# Mutating a minibinder against a PLK1-like kinase

The target is serine/threonine-protein kinase PLK1-like, from Bilateria.

Target sequence: MKKITLLKYFRNYMSEHLLKAGANITPREGDELARLPYLRTWFRTRSAIILHLSNGTVQINFFQDHTKLILCPLMAAVTYIDEKRDFRTYRLSLLEEHGCCRELASRLRYARTMVDKLLSSRSACNRLKASS

Starting binder: GPELTLEELKEEFFQNAEEQVREAKAEGEDPEDILEEIIEQVAEAFYPQLQQNYGMSPEEFQEFKEELRRRLEAVLAQ

A model of the two together, with the target as the first chain:
């Protein structure tokens, strides 16, 4: 079963983003809340729209079933919004401890591929403005 | 280096959105869903940058969304 490797990937992403964004040993609770996050990068695939926000949040809006997956490094959490607009937020530690259902696991596998694309694109491109 | 002007930033966003819609149309996606997702989700996520860095008012943002819709509808009509 590859779910443990998948969840470790997201734990590492969330930890690394906080460190690189200057979220030190004592993250300031107001710094990112004092400014609304803005869109850093986005793209569309056959399956989804992918949004990457300045606070590290990645949102994936799936076309086929109108579901959404939100990866939030600040909360160390994953939110899944189903077709009926019911949402459930899972702390990543609880997913690691208890596992996740097949539907969420498949969407997280897709999300890993999308995060890989975002990280690849960022390392090769100066399109992101570091103004401020 | 100099920042993009507001108009350059908007045009870059429009062109990227048009390219994404052309690809989606070629794959047979539902055009109304594509438009609504881009306008209601992508453009809304873009607004904080437009507001904070360029001073775009809520009224100007509505005009931006209307222009985006017109451009994307034109791509879907082709």

Every structure and every effect on binding described here is a computer prediction, not a measurement.

## 1. E29D/F46Y/Q52Y

With E29D/F46Y/Q52Y, predicted binding is about unchanged. Asp29, in a binder loop, forms a salt bridge with target Arg44, which Glu29 only grazes. On helix 2, Tyr46 and Tyr52 settle against target Leu39 and Leu36, and binder Gln49 gains a hydrogen bond to the Leu39 backbone. The added contacts bring no clear benefit, so the starting binder remains the parent.

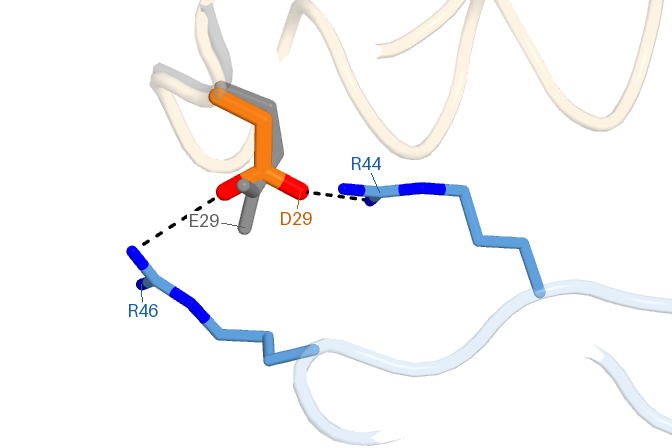
E29D near target Arg44 and Arg46, with the parent overlaid on the new pose; the old side chain is gray, the new one orange and target residues blue. The close-ups each come from a single predicted structure, whose polar contacts are dashed; only those that persist from model to model count as bonds in the text.

## 2. F13S/A17F/Q52M

The F13S/A17F/Q52M design is expected to be a weaker binder. In the parent, Ala17 on helix 1 rests against target Trp42, while Phe13 brushes that ring and Gln52 brushes target Leu36. The mutant cannot be placed confidently on the target. Crowding of Trp42 by the new phenylalanine is one possible cause, but the mutations cannot be separated.

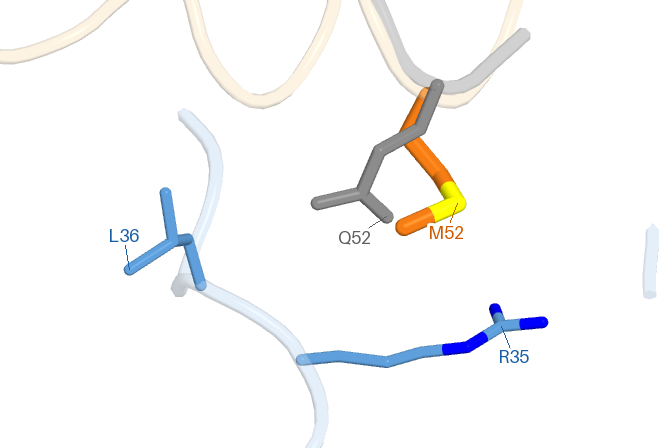
Q52M overlaid on the parent's pose, with target Arg35 and Leu36.

## 3. I38A

I38A reduces predicted binding and leaves no reliable pose. Binder Ile38, on helix 2, makes only marginal contact with target Ile49, so direct contacts explain little. Its branched hydrocarbon side chain may fill space that supports the binding face, which alanine would leave empty.

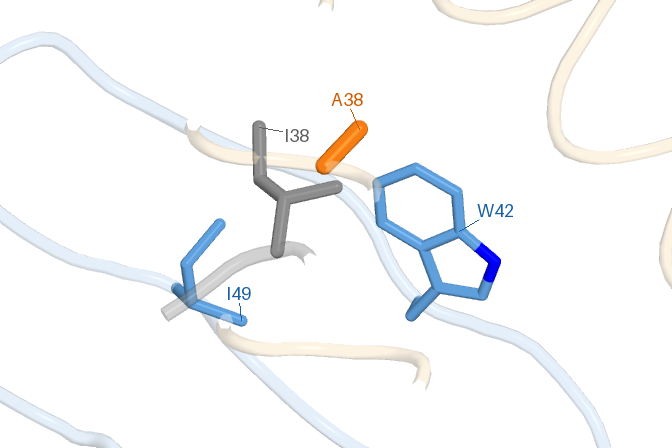
I38A beside target Trp42 and Ile49.

## 4. A45M

Predicted binding stays about the same with A45M. Binder Ala45, on helix 2, sits against target Leu39, whereas the longer methionine reaches target Leu53. Elsewhere, binder Gln20 and Glu27 gain polar contacts with target Arg44, and binder Ile34 meets target Phe63. A flexible hydrophobic side chain seems to fit here without offering an advantage, and the parent is kept.

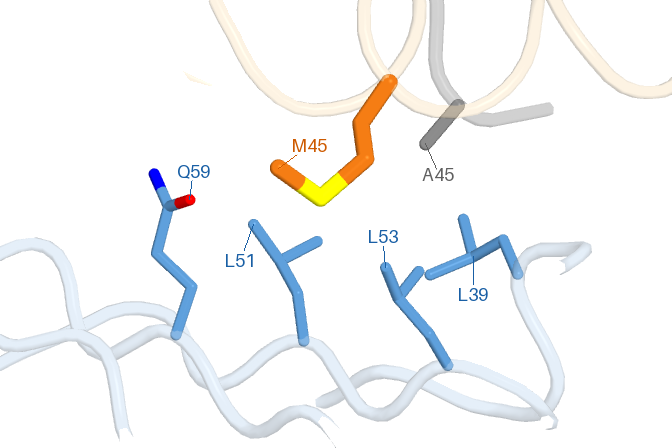
A45M among target Leu39, Leu51, Leu53 and Gln59.

## 5. A17W

A17W is expected to weaken binding. The parent's Ala17 presents just a methyl group to target Trp42, and with an indole in its place the complex is no longer modelled confidently. There is probably too little room for a large ring, a reading that also fits the phenylalanine in design 2.

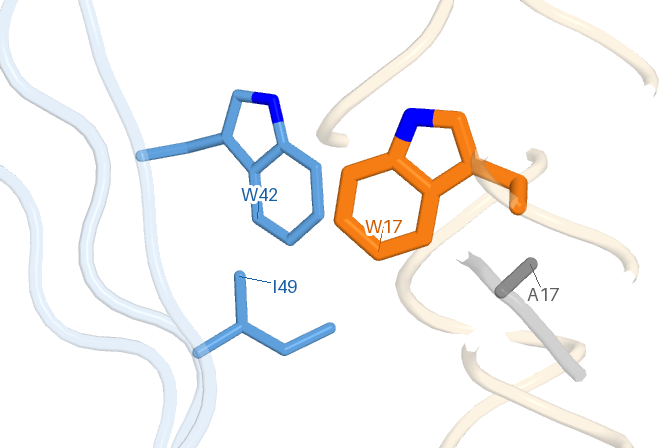
A17W with target Trp42 and Ile49.

## 6. N16D/Q41P

N16D/Q41P leaves predicted binding essentially unchanged. On helix 1, Asp16 forms a salt bridge with target Arg127, where Asn16 only skims target Trp42. On helix 2, Pro41 gives up the glutamine's hydrogen bond to target Asn61, and binder Val42 loses contact with target Ile49. Proline also tends to strain a helix, so a gain and a loss may be cancelling. Neither mutation is carried forward.

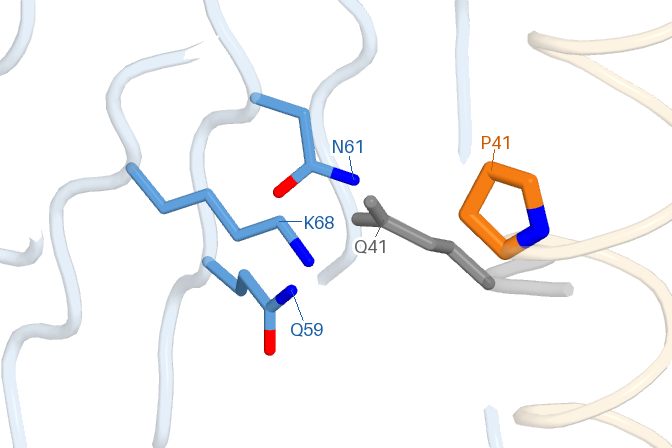
Q41P near target Gln59, Asn61 and Lys68.

## 7. A17S/E27K/F46W

For A17S/E27K/F46W, predicted binding is reduced, and the pose is uncertain. The parent's Glu27 forms a salt bridge with target Arg46, so a lysine could turn attraction into repulsion. Ser17 makes a small nonpolar contact with target Trp42 polar, and Trp46 adds bulk near target Leu39. Any of these could contribute.

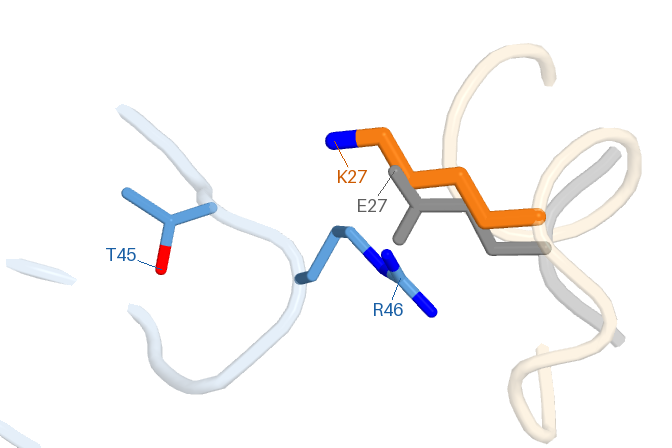
E27K overlaid on the parent's pose, with target Thr45 and Arg46.

## 8. E3D/F13R/A24K

A weaker binder is predicted from E3D/F13R/A24K. In the parent, Glu3 has no lasting target contact, and Phe13 and Ala24 lie at the fringes of target Trp42 and Arg44. No dependable pose emerges for the mutant. Lys24 may be repelled by Arg44, or Arg13 may disturb the binder's own hydrophobic packing.

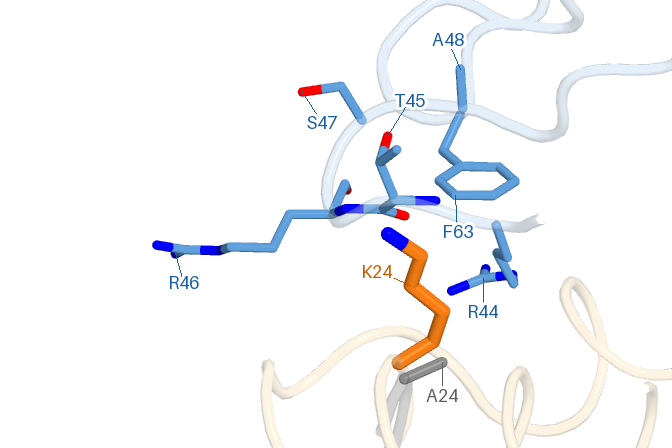
A24K overlaid on the parent's pose, with target Arg44 through Ala48 and Phe63.

## 9. A24L

A24L makes no clear difference to predicted binding. The leucine lies against target Arg44, binder Asn16 and Gln20 gain hydrogen bonds to target Trp42, and binder Gln41 reaches target Ile49. In exchange, binder Ala17, Gln20 and Val42 lose their respective contacts with target Trp42, the Arg44 backbone and Leu51. The interface appears to rearrange without net gain, and the parent stays.

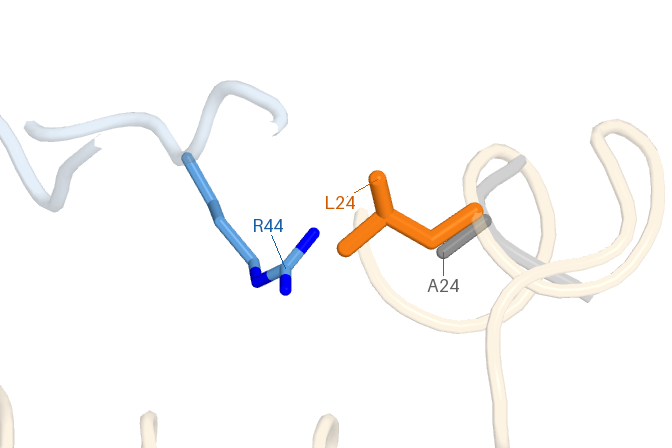
A24L beside target Arg44, with the parent overlaid on the new pose.

## 10. I34E/V42F/A45V

Predicted binding falls with I34E/V42F/A45V, and the binder's placement becomes uncertain. All of these helix 2 positions make nonpolar contacts in the parent: Ile34 with target Arg44, Val42 with target Trp42, Ile49 and Leu51, and Ala45 with target Leu39. Phenylalanine may overfill the space around position 42. At position 45, where methionine is tolerated, any cost of valine would more likely come from branching than from volume.

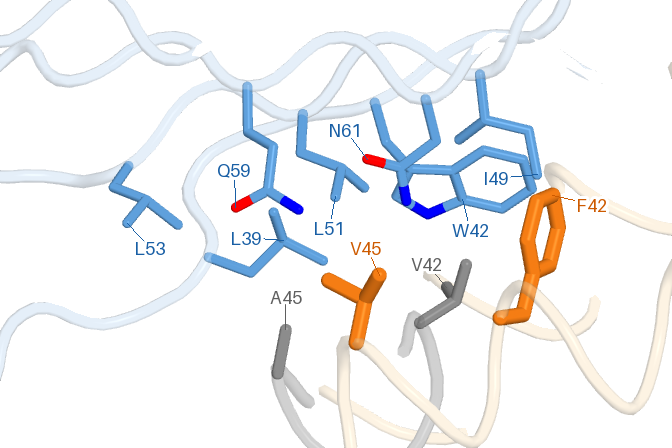
V42F and A45V facing target residues that include Leu39, Trp42, Ile49 and Leu51.

## 11. N16R

With N16R, predicted binding is improved. Binder Asn16 hardly reaches target Trp42, but arginine lies against that residue and hydrogen-bonds to its backbone. A long side chain with a hydrogen-bond donor at its tip can do both jobs.

Other helix 1 contacts shift too. Binder Glu23 and Glu27 form salt bridges with target Arg44, binder Gln20 moves its hydrogen bond from the Arg44 backbone to the side chain, and binder Ala17 loses its contact with Trp42. The gain may reflect this whole adjustment. This design becomes the parent.

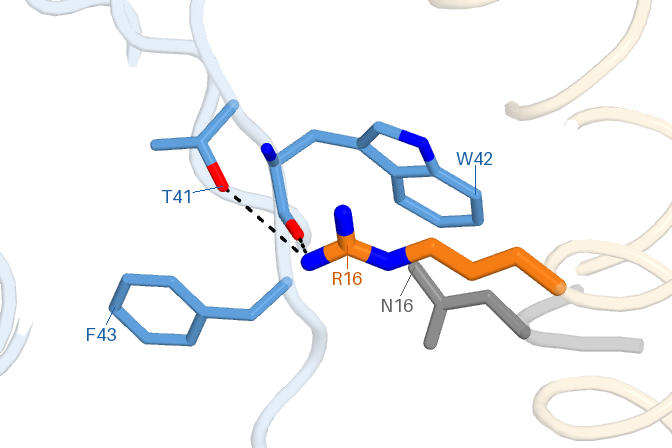
N16R alongside target Thr41, Trp42 and Phe43.

## 12. Q20N/Q49K

Q20N/Q49K is expected to give a much stronger binder. The shorter Asn20 keeps both the contact with target Trp42 and the hydrogen bond to target Arg44. Lys49 rests against target Tyr38, which Gln49 only grazes in the parent. Binder Pro48 also meets Tyr38, and binder Phe46 closes onto target Leu39.

Lysine's methylene chain suits an aromatic ring, and this part of helix 2 seems to sit more snugly on the target loop, although neither mutation is tested alone. Both join Arg16 in the new parent.

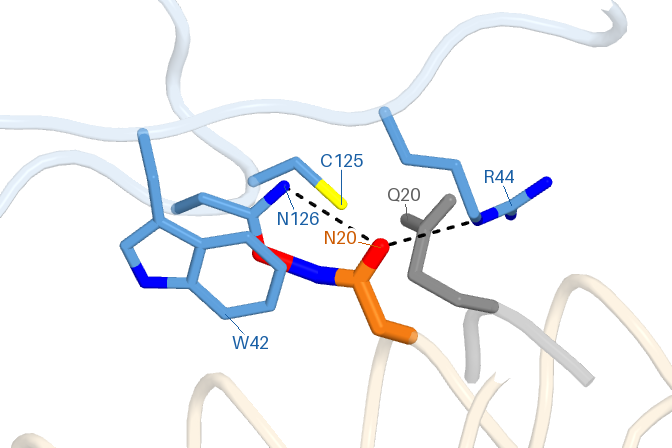
Q20N with target Trp42, Arg44, Cys125 and Asn126.

## 13. A26E

After A26E, predicted binding is roughly unchanged. Neither alanine nor glutamate at this helix 1 position makes a persistent target contact, which probably explains the tolerance. Binder Phe46 loses its contact with target Leu39 at no evident cost. The mutation is not kept.

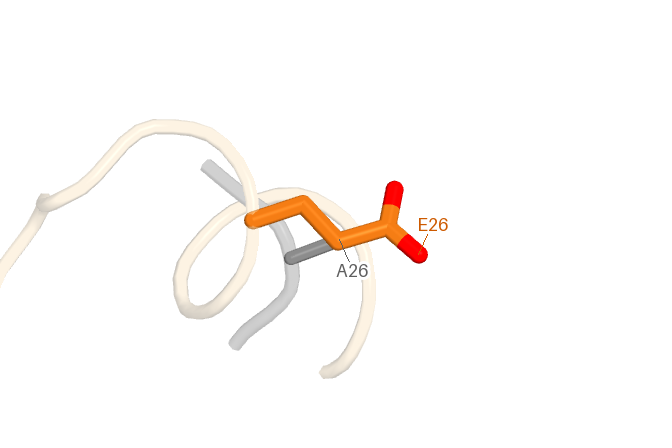
A26E, with no target residue close enough to be drawn.

## 14. I39F/Q51I

I39F/Q51I greatly reduces predicted binding, and no trustworthy pose remains. Neither helix 2 position contacts the target steadily in the parent, so the contacts do not explain the loss. An indirect effect is possible, such as Phe39 disturbing the fit between the binder's helices.

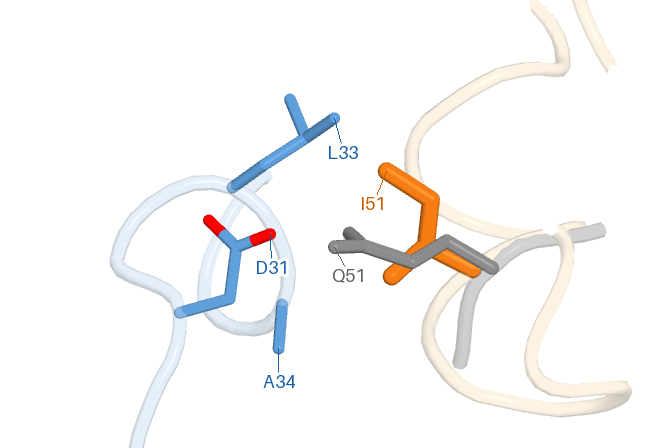
Q51I overlaid on the parent's pose, with target Asp31, Leu33 and Ala34.

## 15. I38A/I39F/Q52Y

The I38A/I39F/Q52Y design is expected to be a far weaker binder. In the current parent, Ile38 touches target Trp42, while Gln52 lies against target Ala34 and makes hydrogen bonds with target Arg28 and the Leu36 backbone. The mutant cannot be positioned reliably. I38A is unfavorable alone in design 3, and I39F is shared with design 14, so both are suspects. Tyr52 is tolerated in design 1, but here it replaces a better-connected glutamine.

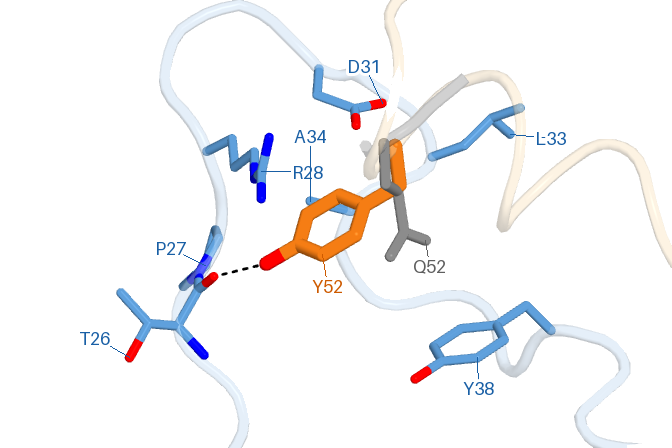
Q52Y near target residues that include Arg28, Asp31, Ala34 and Tyr38.

## 16. E23D/E37I/N53F

E23D/E37I/N53F improves predicted binding. Binder Phe53 reaches target Tyr38, where Asn53 has no steady partner. Ile37 keeps the glutamate's contacts with target Ile49 and Phe63 but not its hydrogen bond to target Asn61, and the shorter Asp23 loses the salt bridge to target Arg44. Binder Gln41 trades a hydrogen bond with target Gln59 for closer contact with Asn61, and binder Ile34 leaves Phe63.

Pairing aromatic rings and removing a charge from a hydrophobic patch plausibly outweigh the lost polar contacts, though no single mutation can be credited. All three pass into the new parent.

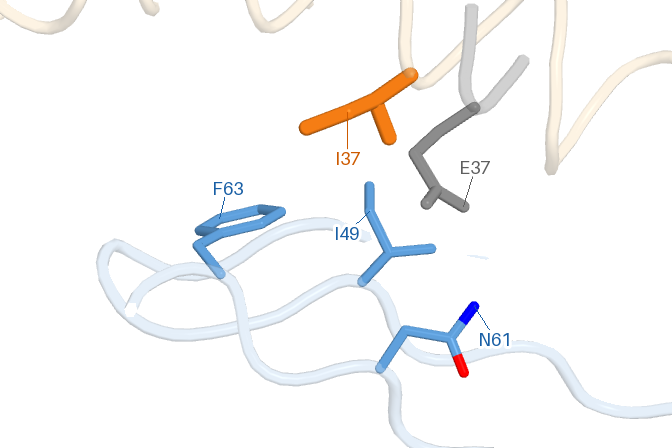
E37I with target Ile49, Asn61 and Phe63.

## 17. E29R/Q41F/F46W

Predicted binding drops sharply with E29R/Q41F/F46W, and the pose is unresolved. The parent's Glu29 forms a salt bridge with target Arg46, which arginine would likely repel. Phe41 cannot make the glutamine's hydrogen bond to target Asn61, though design 6 tolerates that loss, so its bulk may matter more. Trp46, also present in design 7, enlarges the side chain next to target Leu39.

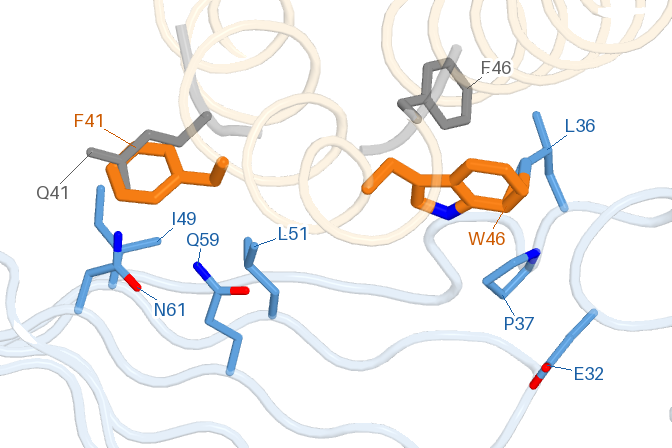
Q41F and F46W with target residues that include Leu36, Pro37, Leu51 and Asn61.

## 18. V42T

V42T is expected to make a weaker binder. Binder Val42 contacts target Trp42 and Ile49, whereas threonine contacts Trp42 and Leu51. Binder Asn20 loses its backbone hydrogen bond to target Arg44, and binder Gln41 switches its hydrogen bond from target Asn61 to Gln59. New contacts from binder Ile34 and Ile37 to target Phe63 and Asn61 do not compensate. Threonine and valine are nearly the same shape, so the likely cost is a hydroxyl in a hydrophobic patch. The parent is retained.

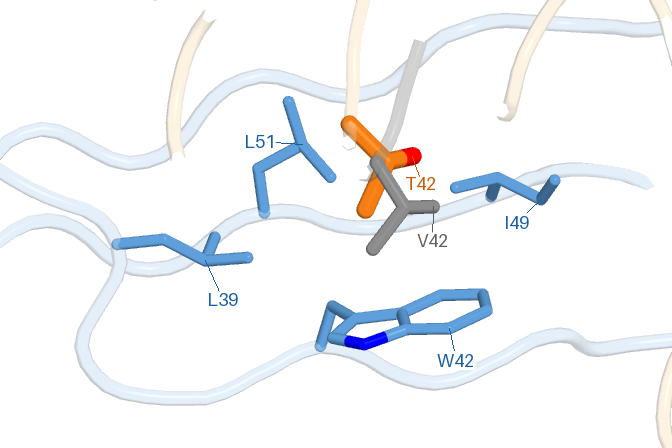
V42T among target Leu39, Trp42, Ile49 and Leu51.

## The final binder and what this target favors

Design 16 is the best overall. It carries N16R/Q20N/E23D/E37I/Q49K/N53F and is predicted to bind much more strongly than the starting binder, with a confidently modelled interface.

Final binder: GPELTLEELKEEFFQRAEENVRDAKAEGEDPEDILEIIIEQVAEAFYPKLQQFYGMSPEEFQEFKEELRRRLEAVLAQ

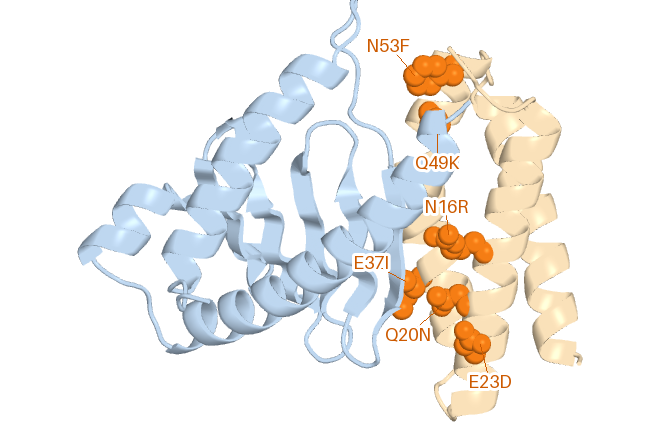
The whole final complex, with the target pale blue, the binder pale orange and the side chains that differ from the start as orange spheres.

The predictions favor a hydrophobic face on helix 2, with binder Ile37, Ile38 and Val42 covering Trp42, Ile49 and Phe63 on the target's strands, and binder Gln41 hydrogen-bonding to target Asn61 alongside. Farther along, binder Ala45 and Phe46 meet target Leu39, while Pro48, Lys49 and Phe53 offer rings and hydrocarbon chains to target Tyr38. New contacts with that tyrosine accompany the predicted gains in designs 12 and 16.

On helix 1, the models favor polar side chains that can also pack: a long arginine at 16 against target Trp42, and an amide at 20 that reaches target Trp42 and Arg44. In the binder's loop, an acidic residue at 29 complements the target's nearby arginines.

The clearest things to avoid, each predicted from a single mutation, are a large ring at binder position 17, truncation of Ile38 and a hydroxyl at 42. Combined mutations suggest, less firmly, avoiding positive charge at 24, 27 or 29, phenylalanine at 39 and tryptophan at 46. Extra contacts alone are a poor guide, since several designs add them and leave predicted binding unchanged.